# Designing a minibinder against a thioesterase domain-containing protein

Target, a thioesterase domain-containing protein: MNAAQVQALIRMGLPMAEDIDFRVERLDERHALARIPFHGKLVRPGGTLSGPTIMALADAAMYAVILGRLGAVEMAVTSNLNINFLSKPRPEDLLAEASILKLGRRQVVCEVGVFSQSNEEDLVAHVTGTYALPL

Starting minibinder: DDDDDEEEQISLEPSYDKKKKIATATLTVIATRTDDDDDDEETIQANFNATAPAPDEKEYKKKLPSLTDTLYWFAKRFLNFFFQ

The predicted pose of the binder on its target:
């Protein structure tokens, strides 16, 4: 599946991905770069995105790289996740780069770096997660 | 009874490491389902962890709701998958 197909599938299947205007910027066989555009409606009072929003981006990015690599595995779900919130996001677009670390028959292990558009090296959050595959 | 077909246990373990200045929340979901007709059980455990810096206990208490909301979002999504 290409980036546009994966984006459409995720936004259709995950209401939170539609709510945050989730986008897939790039997709290859091991990596997905996802984005949520900076919108005033997504920002809490105080000028930052919420933890649940950051996590939704990271989860959708993992799902995107899995769909890109495996095709239509629409029944996959996160069964193990560790998220570390490291720094506050800047008032700009938020990106997540998801990478497949291990592709197994029954599970996929991924890693995600979340960062503000202008500050890739100062991670907002780091995520490791496992997607359970149906079968 | 329909309640016997689907069971879940959710445990939340928040903590604050004063030395490292790290807030942690761990959520464990144990979900069991059975078929009414044959009583076969399937149990699956999902584990969700979130951490964030907190310079003191005051900041830890401020951040804890965001950490727990994050984990419950994943727990709800996992349960919907398991019980669908």
């Amino acid at each position: 599946m290409n980036a546009a197909q994966v984006q459409a599938l995720i936004r259709m299947g995950l209401p939170m991905a539609e709510d945050i205007d989730f986008r897939v910027e790039r997709l290859d066989e091991r990596h997905a770069l996802a984005r949520i555009p900076f919108h005033g409606k997504l920002v809490r009072p105080g000028g930052t995105l919420s933890g649940p929003t950051i996590m939704a981006l990271a989860d959708a990015a993992m799902y995107a790289v899995i769909l890109g690599r495996l095709g239509a595995v629409e029944m996959a779900v996160t069964s193990n996740l560790n998220i570390n919130f490291l720094s506050k996001p800047r008032p700009e677009d938020l990106l997540a780069e998801a990478s497949i670390l291990k592709l197994g028959r029954r599970q996929v292990v991924c890693e995600v770096g979340v960062f503000s558009q202008s500050n890739e090296e100062d991670l907002v959050a780091h995520v490791t997660g496992t997607y359970a595959l149906p079968l | 009874d329909d309640d016997d077909d689907e069971e879940e246990q959710i445990s939340l373990e928040p903590s604050y490491d004063k030395k490292k200045k790290i807030a942690t929340a761990t959520l464990t979901v144990i979900a069991t389902r059975t078929d009414d007709d044959d009583d076969d059980e399937e149990t699956i455990q999902a584990n969700f962890n979130a951490t964030a810096p907190a310079p003191d206990e005051k900041e830890y208490k401020k951040k804890l709701p965001s950490l727990t909301d994050t984990l419950y979002w994943f727990a709800k999504r996992f349960l919907n998958f398991f019980f669908q």

All structures and binding outcomes here were computed, and none was measured.

## N49R + T70F

Asn49, on the binder's third strand, made backbone hydrogen bonds with target Leu81 and Ile83 and lay against target Asn82. Thr70, on the binder's helix, touched target Met55.

The modelled interface improved, and this variant became the baseline. Arg49 kept the same contacts, while Phe70 added target Met16 and Pro52. Extra hydrophobic burial may have helped, but neither change was tested alone.

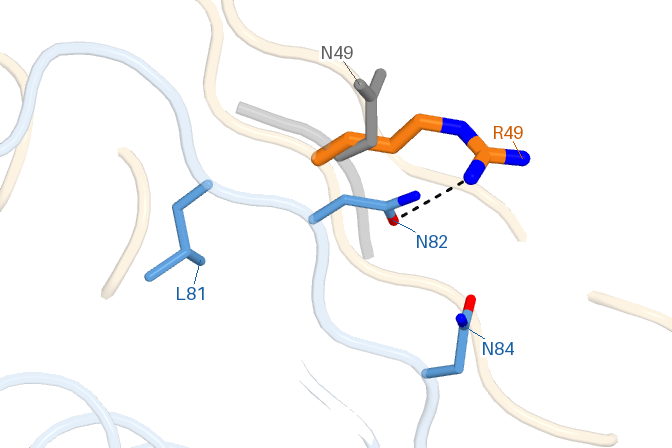
N49R beside target Leu81, Asn82 and Asn84, with the old side chain gray, the new one orange and target residues blue. Only one of the repeated predictions is pictured each time, with dashes for its possible hydrogen bonds; the text follows the consensus of the predictions, so the two can differ.

## F48Y + S66T

The binder's Phe48 rested on target Thr78 and Ser79, and its Ser66 grazed target Pro52.

The pair was predicted to be harmless but no better, so the baseline stood. Tyr48 added a hydrogen bond to the backbone of target Thr78, and Thr66 settled against target Pro52. The new bond may only have repaid the cost of shedding water.

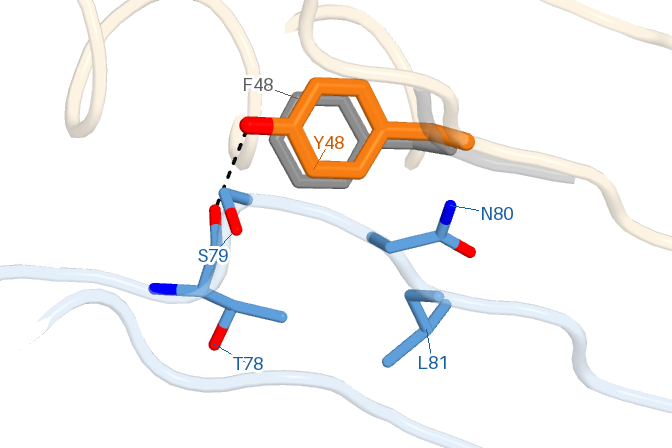
F48Y with target Thr78, Ser79, Asn80 and Leu81.

## F70A + F74K

Both rings projected from the binder's helix, Phe70 onto target Met16, Pro52 and Met55, and Phe74 onto target Met55, Asp59, Thr78 and Leu81.

This variant was superior by the score and became the baseline. Lys74 formed a salt bridge with target Asp59 and a hydrogen bond to target Thr78. Ala70 fitted against target Gly51, Pro52 and Met55, and binder Ser66 bonded to that glycine's backbone. Pairing the acid and letting the helix settle were both plausible, inseparable contributions.

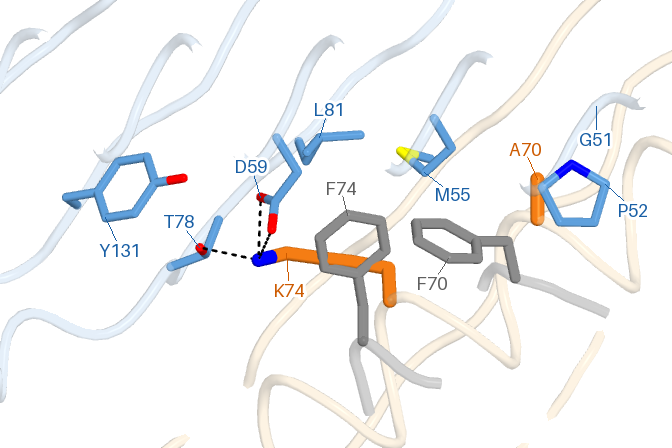
F70A + F74K among target Gly51, Pro52, Met55, Asp59, Thr78, Leu81 and Tyr131.

## F78Y

Further along the binder's helix, Phe78 lay against target Val77 and Thr78.

Tyrosine was predicted to be harmful and was not kept. It touched the same residues, so the contacts offered no explanation. Its hydroxyl may have been partly buried without a partner.

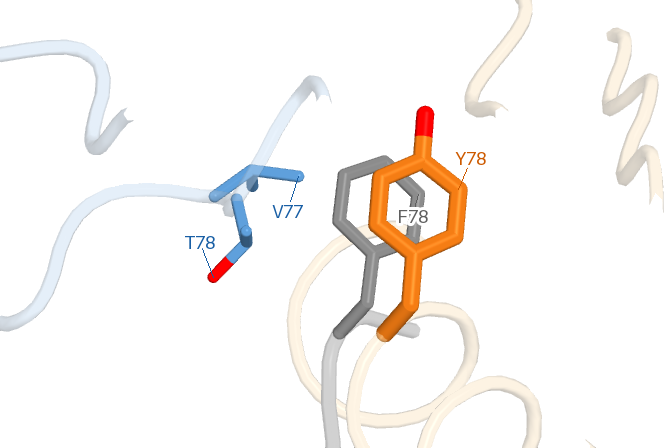
F78Y beside target Val77 and Thr78.

## L67F

Leu67, in the binder's helix, leaned on target Phe85.

The modelled interface deteriorated sharply, and leucine stayed. Phe67 reached target Gly51 and Pro52 as well, while binder Ser66 and Asp69 lost their contacts there. The ring may have wedged this part of the helix away.

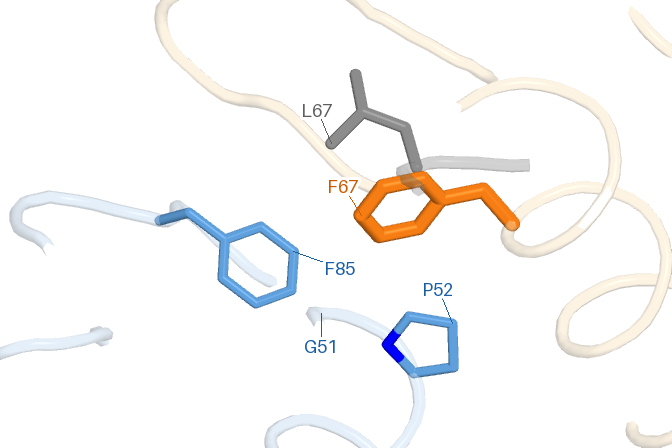
L67F with target Gly51, Pro52 and Phe85.

## F48L + L71F

Binder Phe48 now covered target Thr78 and Leu81, while helical Leu71 only brushed target Met55.

Far inferior by the score, this variant was dropped. Leu48 gave up target Thr78, and Phe71 pressed on target Met55 as several neighboring helix contacts disappeared. Lost coverage on the strand or crowding under the helix could have been responsible.

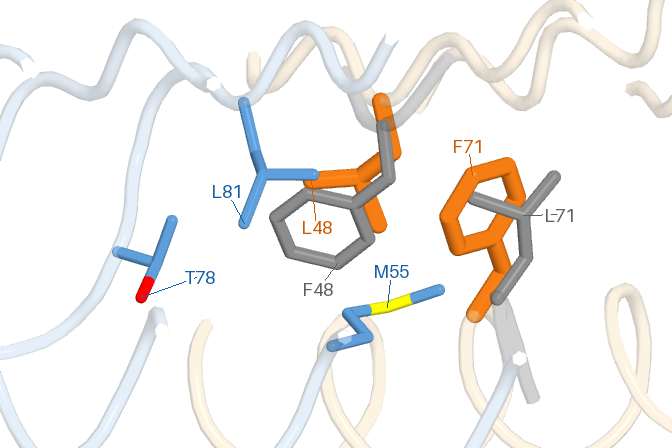
F48L + L71F near target Met55, Thr78 and Leu81.

## Q45R + K74E

Gln45, on the binder's strand, scarcely reached target Ser79. Binder Lys74 held the salt bridge to target Asp59.

The changes were predicted to be very harmful and were discarded. Arg45 remained peripheral, whereas Glu74 put a negative charge beside target Asp59. Trading attraction for repulsion was the likeliest cause, though it was not isolated.

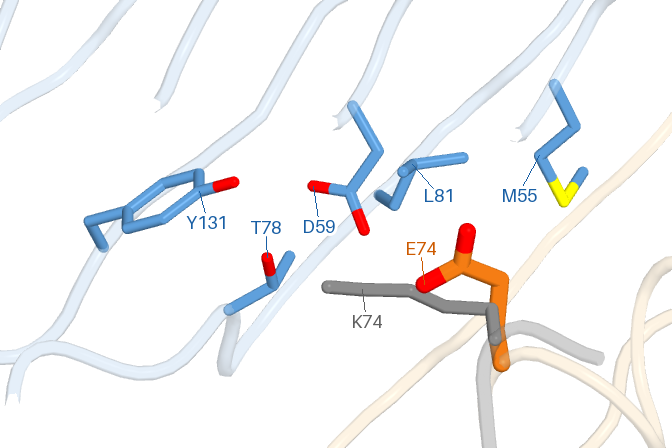
K74E among target Met55, Asp59, Thr78, Leu81 and Tyr131.

## F48W + F78P

The binder's Phe48 and Phe78 shared target Thr78, with the first also touching target Leu81 and the second target Val77.

The modelled interface deteriorated badly, leaving the baseline in place. Trp48 lay on target Asn80 and Leu81, and Pro78 made no lasting contact. Proline lacks a backbone amide hydrogen and may also have distorted the helix, although tryptophan's bulk could have contributed.

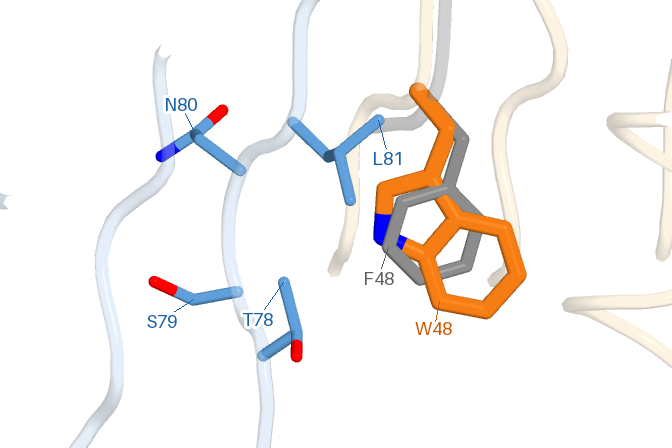
F48W with target Thr78, Ser79, Asn80 and Leu81.

## L71F + F78Q

On the binder's helix, Leu71 skimmed target Met55 and Phe78 covered target Val77 and Thr78.

This variant was much inferior by the score and was set aside. Phe71 reached target Met55 and Ile83, and Gln78 hydrogen-bonded to both the side chain and backbone of target Thr78. These gains apparently did not offset losing the ring at 78 or adding bulk at 71, and binder Trp73 lost target Leu14 and Met16.

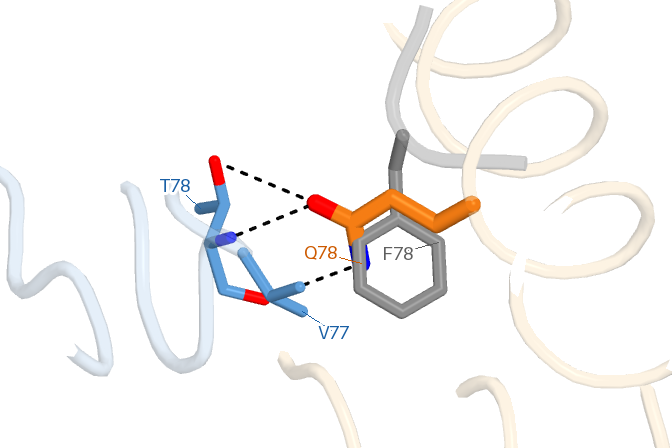
F78Q beside target Val77 and Thr78.

## F48Y + D69L

Binder Phe48 sat on target Thr78 and Leu81, and helical Asp69 met target Pro52.

The combination was predicted to be strongly harmful and was not adopted. Tyr48 again bonded to the backbone of target Thr78, and Leu69 still touched target Pro52, but binder Trp73 lost target Leu14, Met55 and Asp59. The earlier tolerance of Tyr48 cast suspicion on Leu69, though that was on a different baseline.

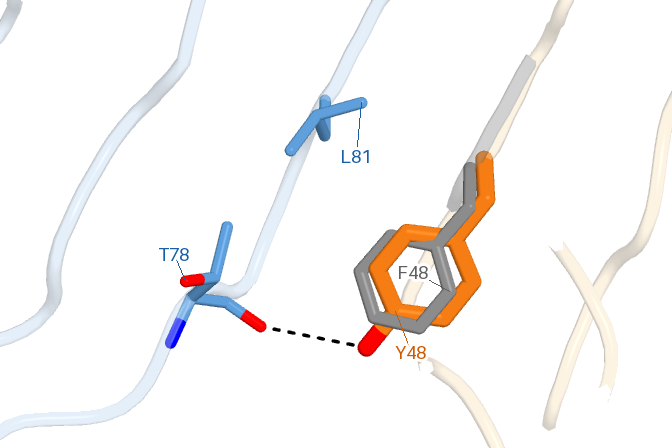
F48Y with target Thr78 and Leu81.

## D4V + S66G

Asp4, in a binder loop, had no stable target contact. Binder Ser66 hydrogen-bonded to the backbone of target Gly51.

The modelled interface neither improved nor deteriorated appreciably, and the baseline was retained. Val4 stayed clear of the target, and Gly66 only grazed target Gly51 and Pro52. The serine's bond seemed dispensable, unless binder Phe81 compensated through its new contacts with target Met75 and Ala76.

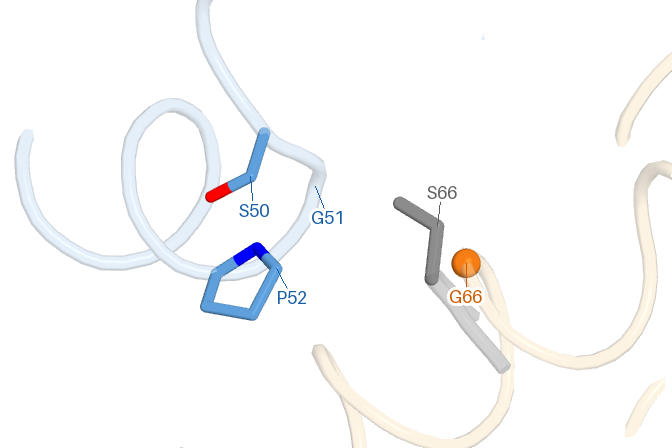
S66G near target Ser50, Gly51 and Pro52.

## A52F

Ala52, on the binder's third strand, hardly touched target Phe85.

Phenylalanine was superior by the score and entered the baseline. Its ring packed against target Phe85, and the binder shifted, bringing its Pro53 onto the same residue and its Thr51 onto target Asn84. Binder Ser66 and Asp69 lost their contacts. Covering the target's aromatic ring probably outweighed those losses.

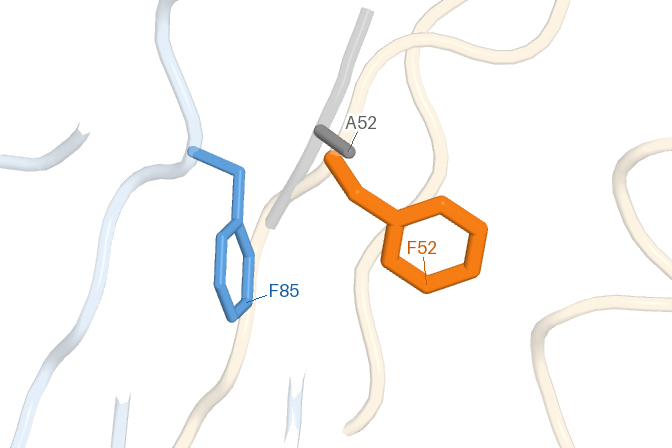
A52F beside target Phe85.

## D3N + N47T

The binder's Asp3 lay in a loop without steady target contact, while its Asn47 paired through the backbone with target Ser79 and Leu81.

These changes were predicted to be harmless, with no gain, and were not kept. Asn3 remained uninvolved and Thr47 preserved the pairing, as expected for main-chain bonds and a side chain that suits strands.

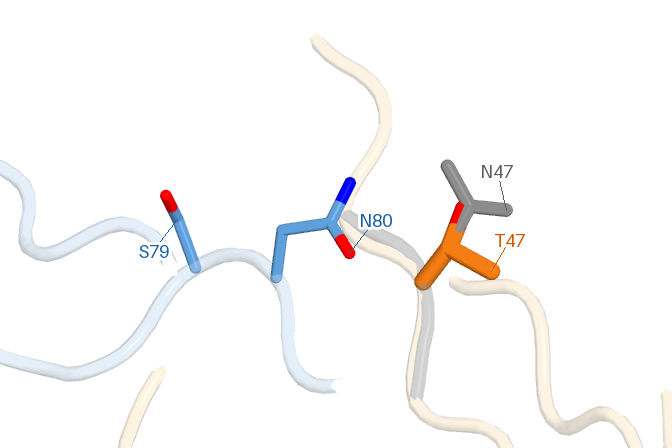
N47T with target Ser79 and Asn80.

## E42D

Glu42, early in the binder's third strand, had no persistent contact with the target.

The variant was level with the baseline by the score and did not replace it. Asp42 kept the charge and likewise stayed clear. A hydrogen bond appeared between binder Arg49 and target Asn82, without evident benefit.

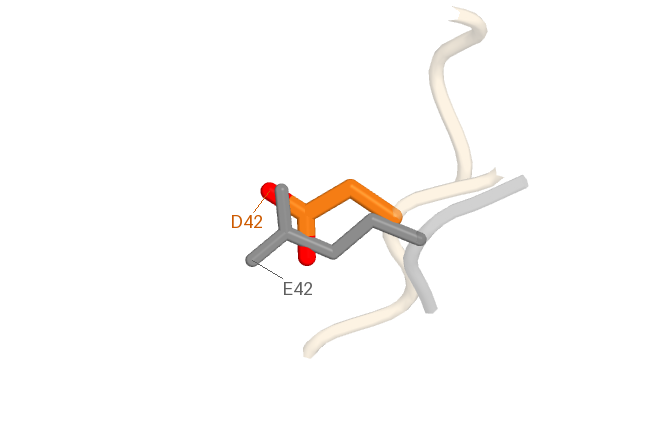
E42D, with no target residue close enough to be drawn.

## L71M

Since the shift, binder Leu71 had rested against target Met55.

The modelled interface was essentially unchanged, so leucine remained. Met71 kept the contact, although binder Ala70 lost its own with that residue. A flexible hydrophobic chain of similar size apparently served equally well.

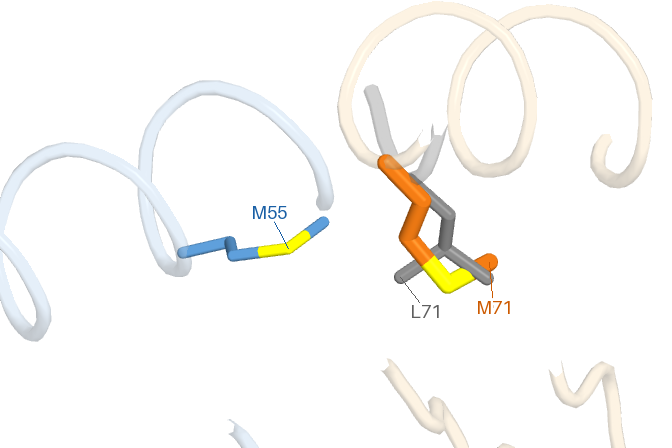
L71M beside target Met55.

## L67Y + R77M

The binder's Leu67 now nestled against target Gly51, Pro52 and Phe85, while its Arg77 only skirted target Leu14 and Val77.

This variant was far inferior by the score and was rejected. Tyr67 lost target Pro52, and Met77 remained marginal. Binder Leu71 also lost target Met55, and binder Lys74 lost target Leu81. As with L67F, a ring probably displaced the helix, though R77M may have contributed.

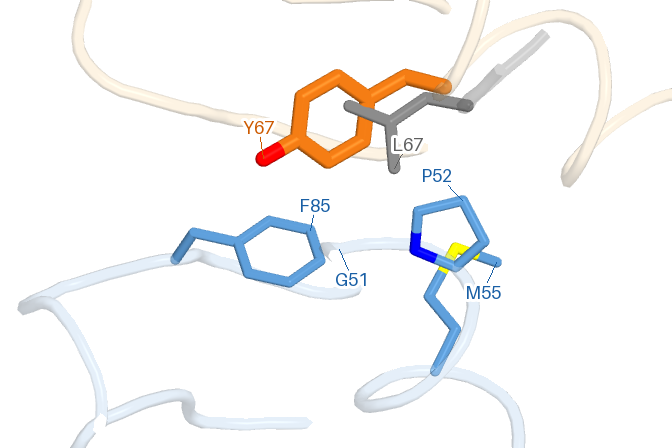
L67Y among target Gly51, Pro52, Met55 and Phe85.

## What the predictions favor

The best design carried N49R, A52F, T70A and F74K. It was far superior to the start by the score, with a confidently predicted interface.

Final minibinder: DDDDDEEEQISLEPSYDKKKKIATATLTVIATRTDDDDDDEETIQANFRATFPAPDEKEYKKKLPSLTDALYWKAKRFLNFFFQ

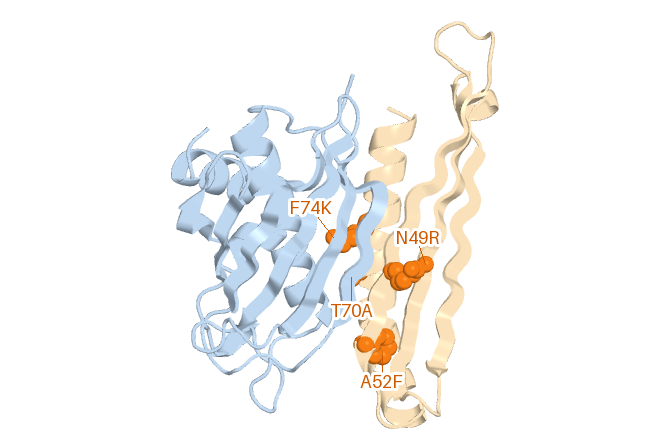
The whole final complex, with the target pale blue, the binder pale orange and side chains that differ from the start as orange spheres.

The predictions favored a binder strand paired with the target's strand, with binder positions 47, 49 and 51 making backbone bonds to target Ser79, Leu81, Ile83 and Phe85. An aromatic residue at binder position 52 covered target Phe85, the only gain traced to a single change. Phenylalanine suited binder position 48, over target Thr78 and Ser79, and tyrosine was tolerated there in one setting.

Along the binder's helix, the preferred set was leucine at 67, leucine or methionine at 71 against target Met55, and alanine at 70 together with lysine at 74 facing target Asp59. Phenylalanine was best among the residues tried at 78. Binder Phe81, never varied, covered target Met75, Val77 and Ala132 through Pro134.

The predictions argued against rings at binder position 67 and tyrosine at 78. On the weaker evidence of paired changes, they also disfavored phenylalanine at 71, leucine at 69, an acid facing target Asp59, and proline or glutamine at 78. Extra hydrogen bonds or contacts were no guarantee of a better modelled interface.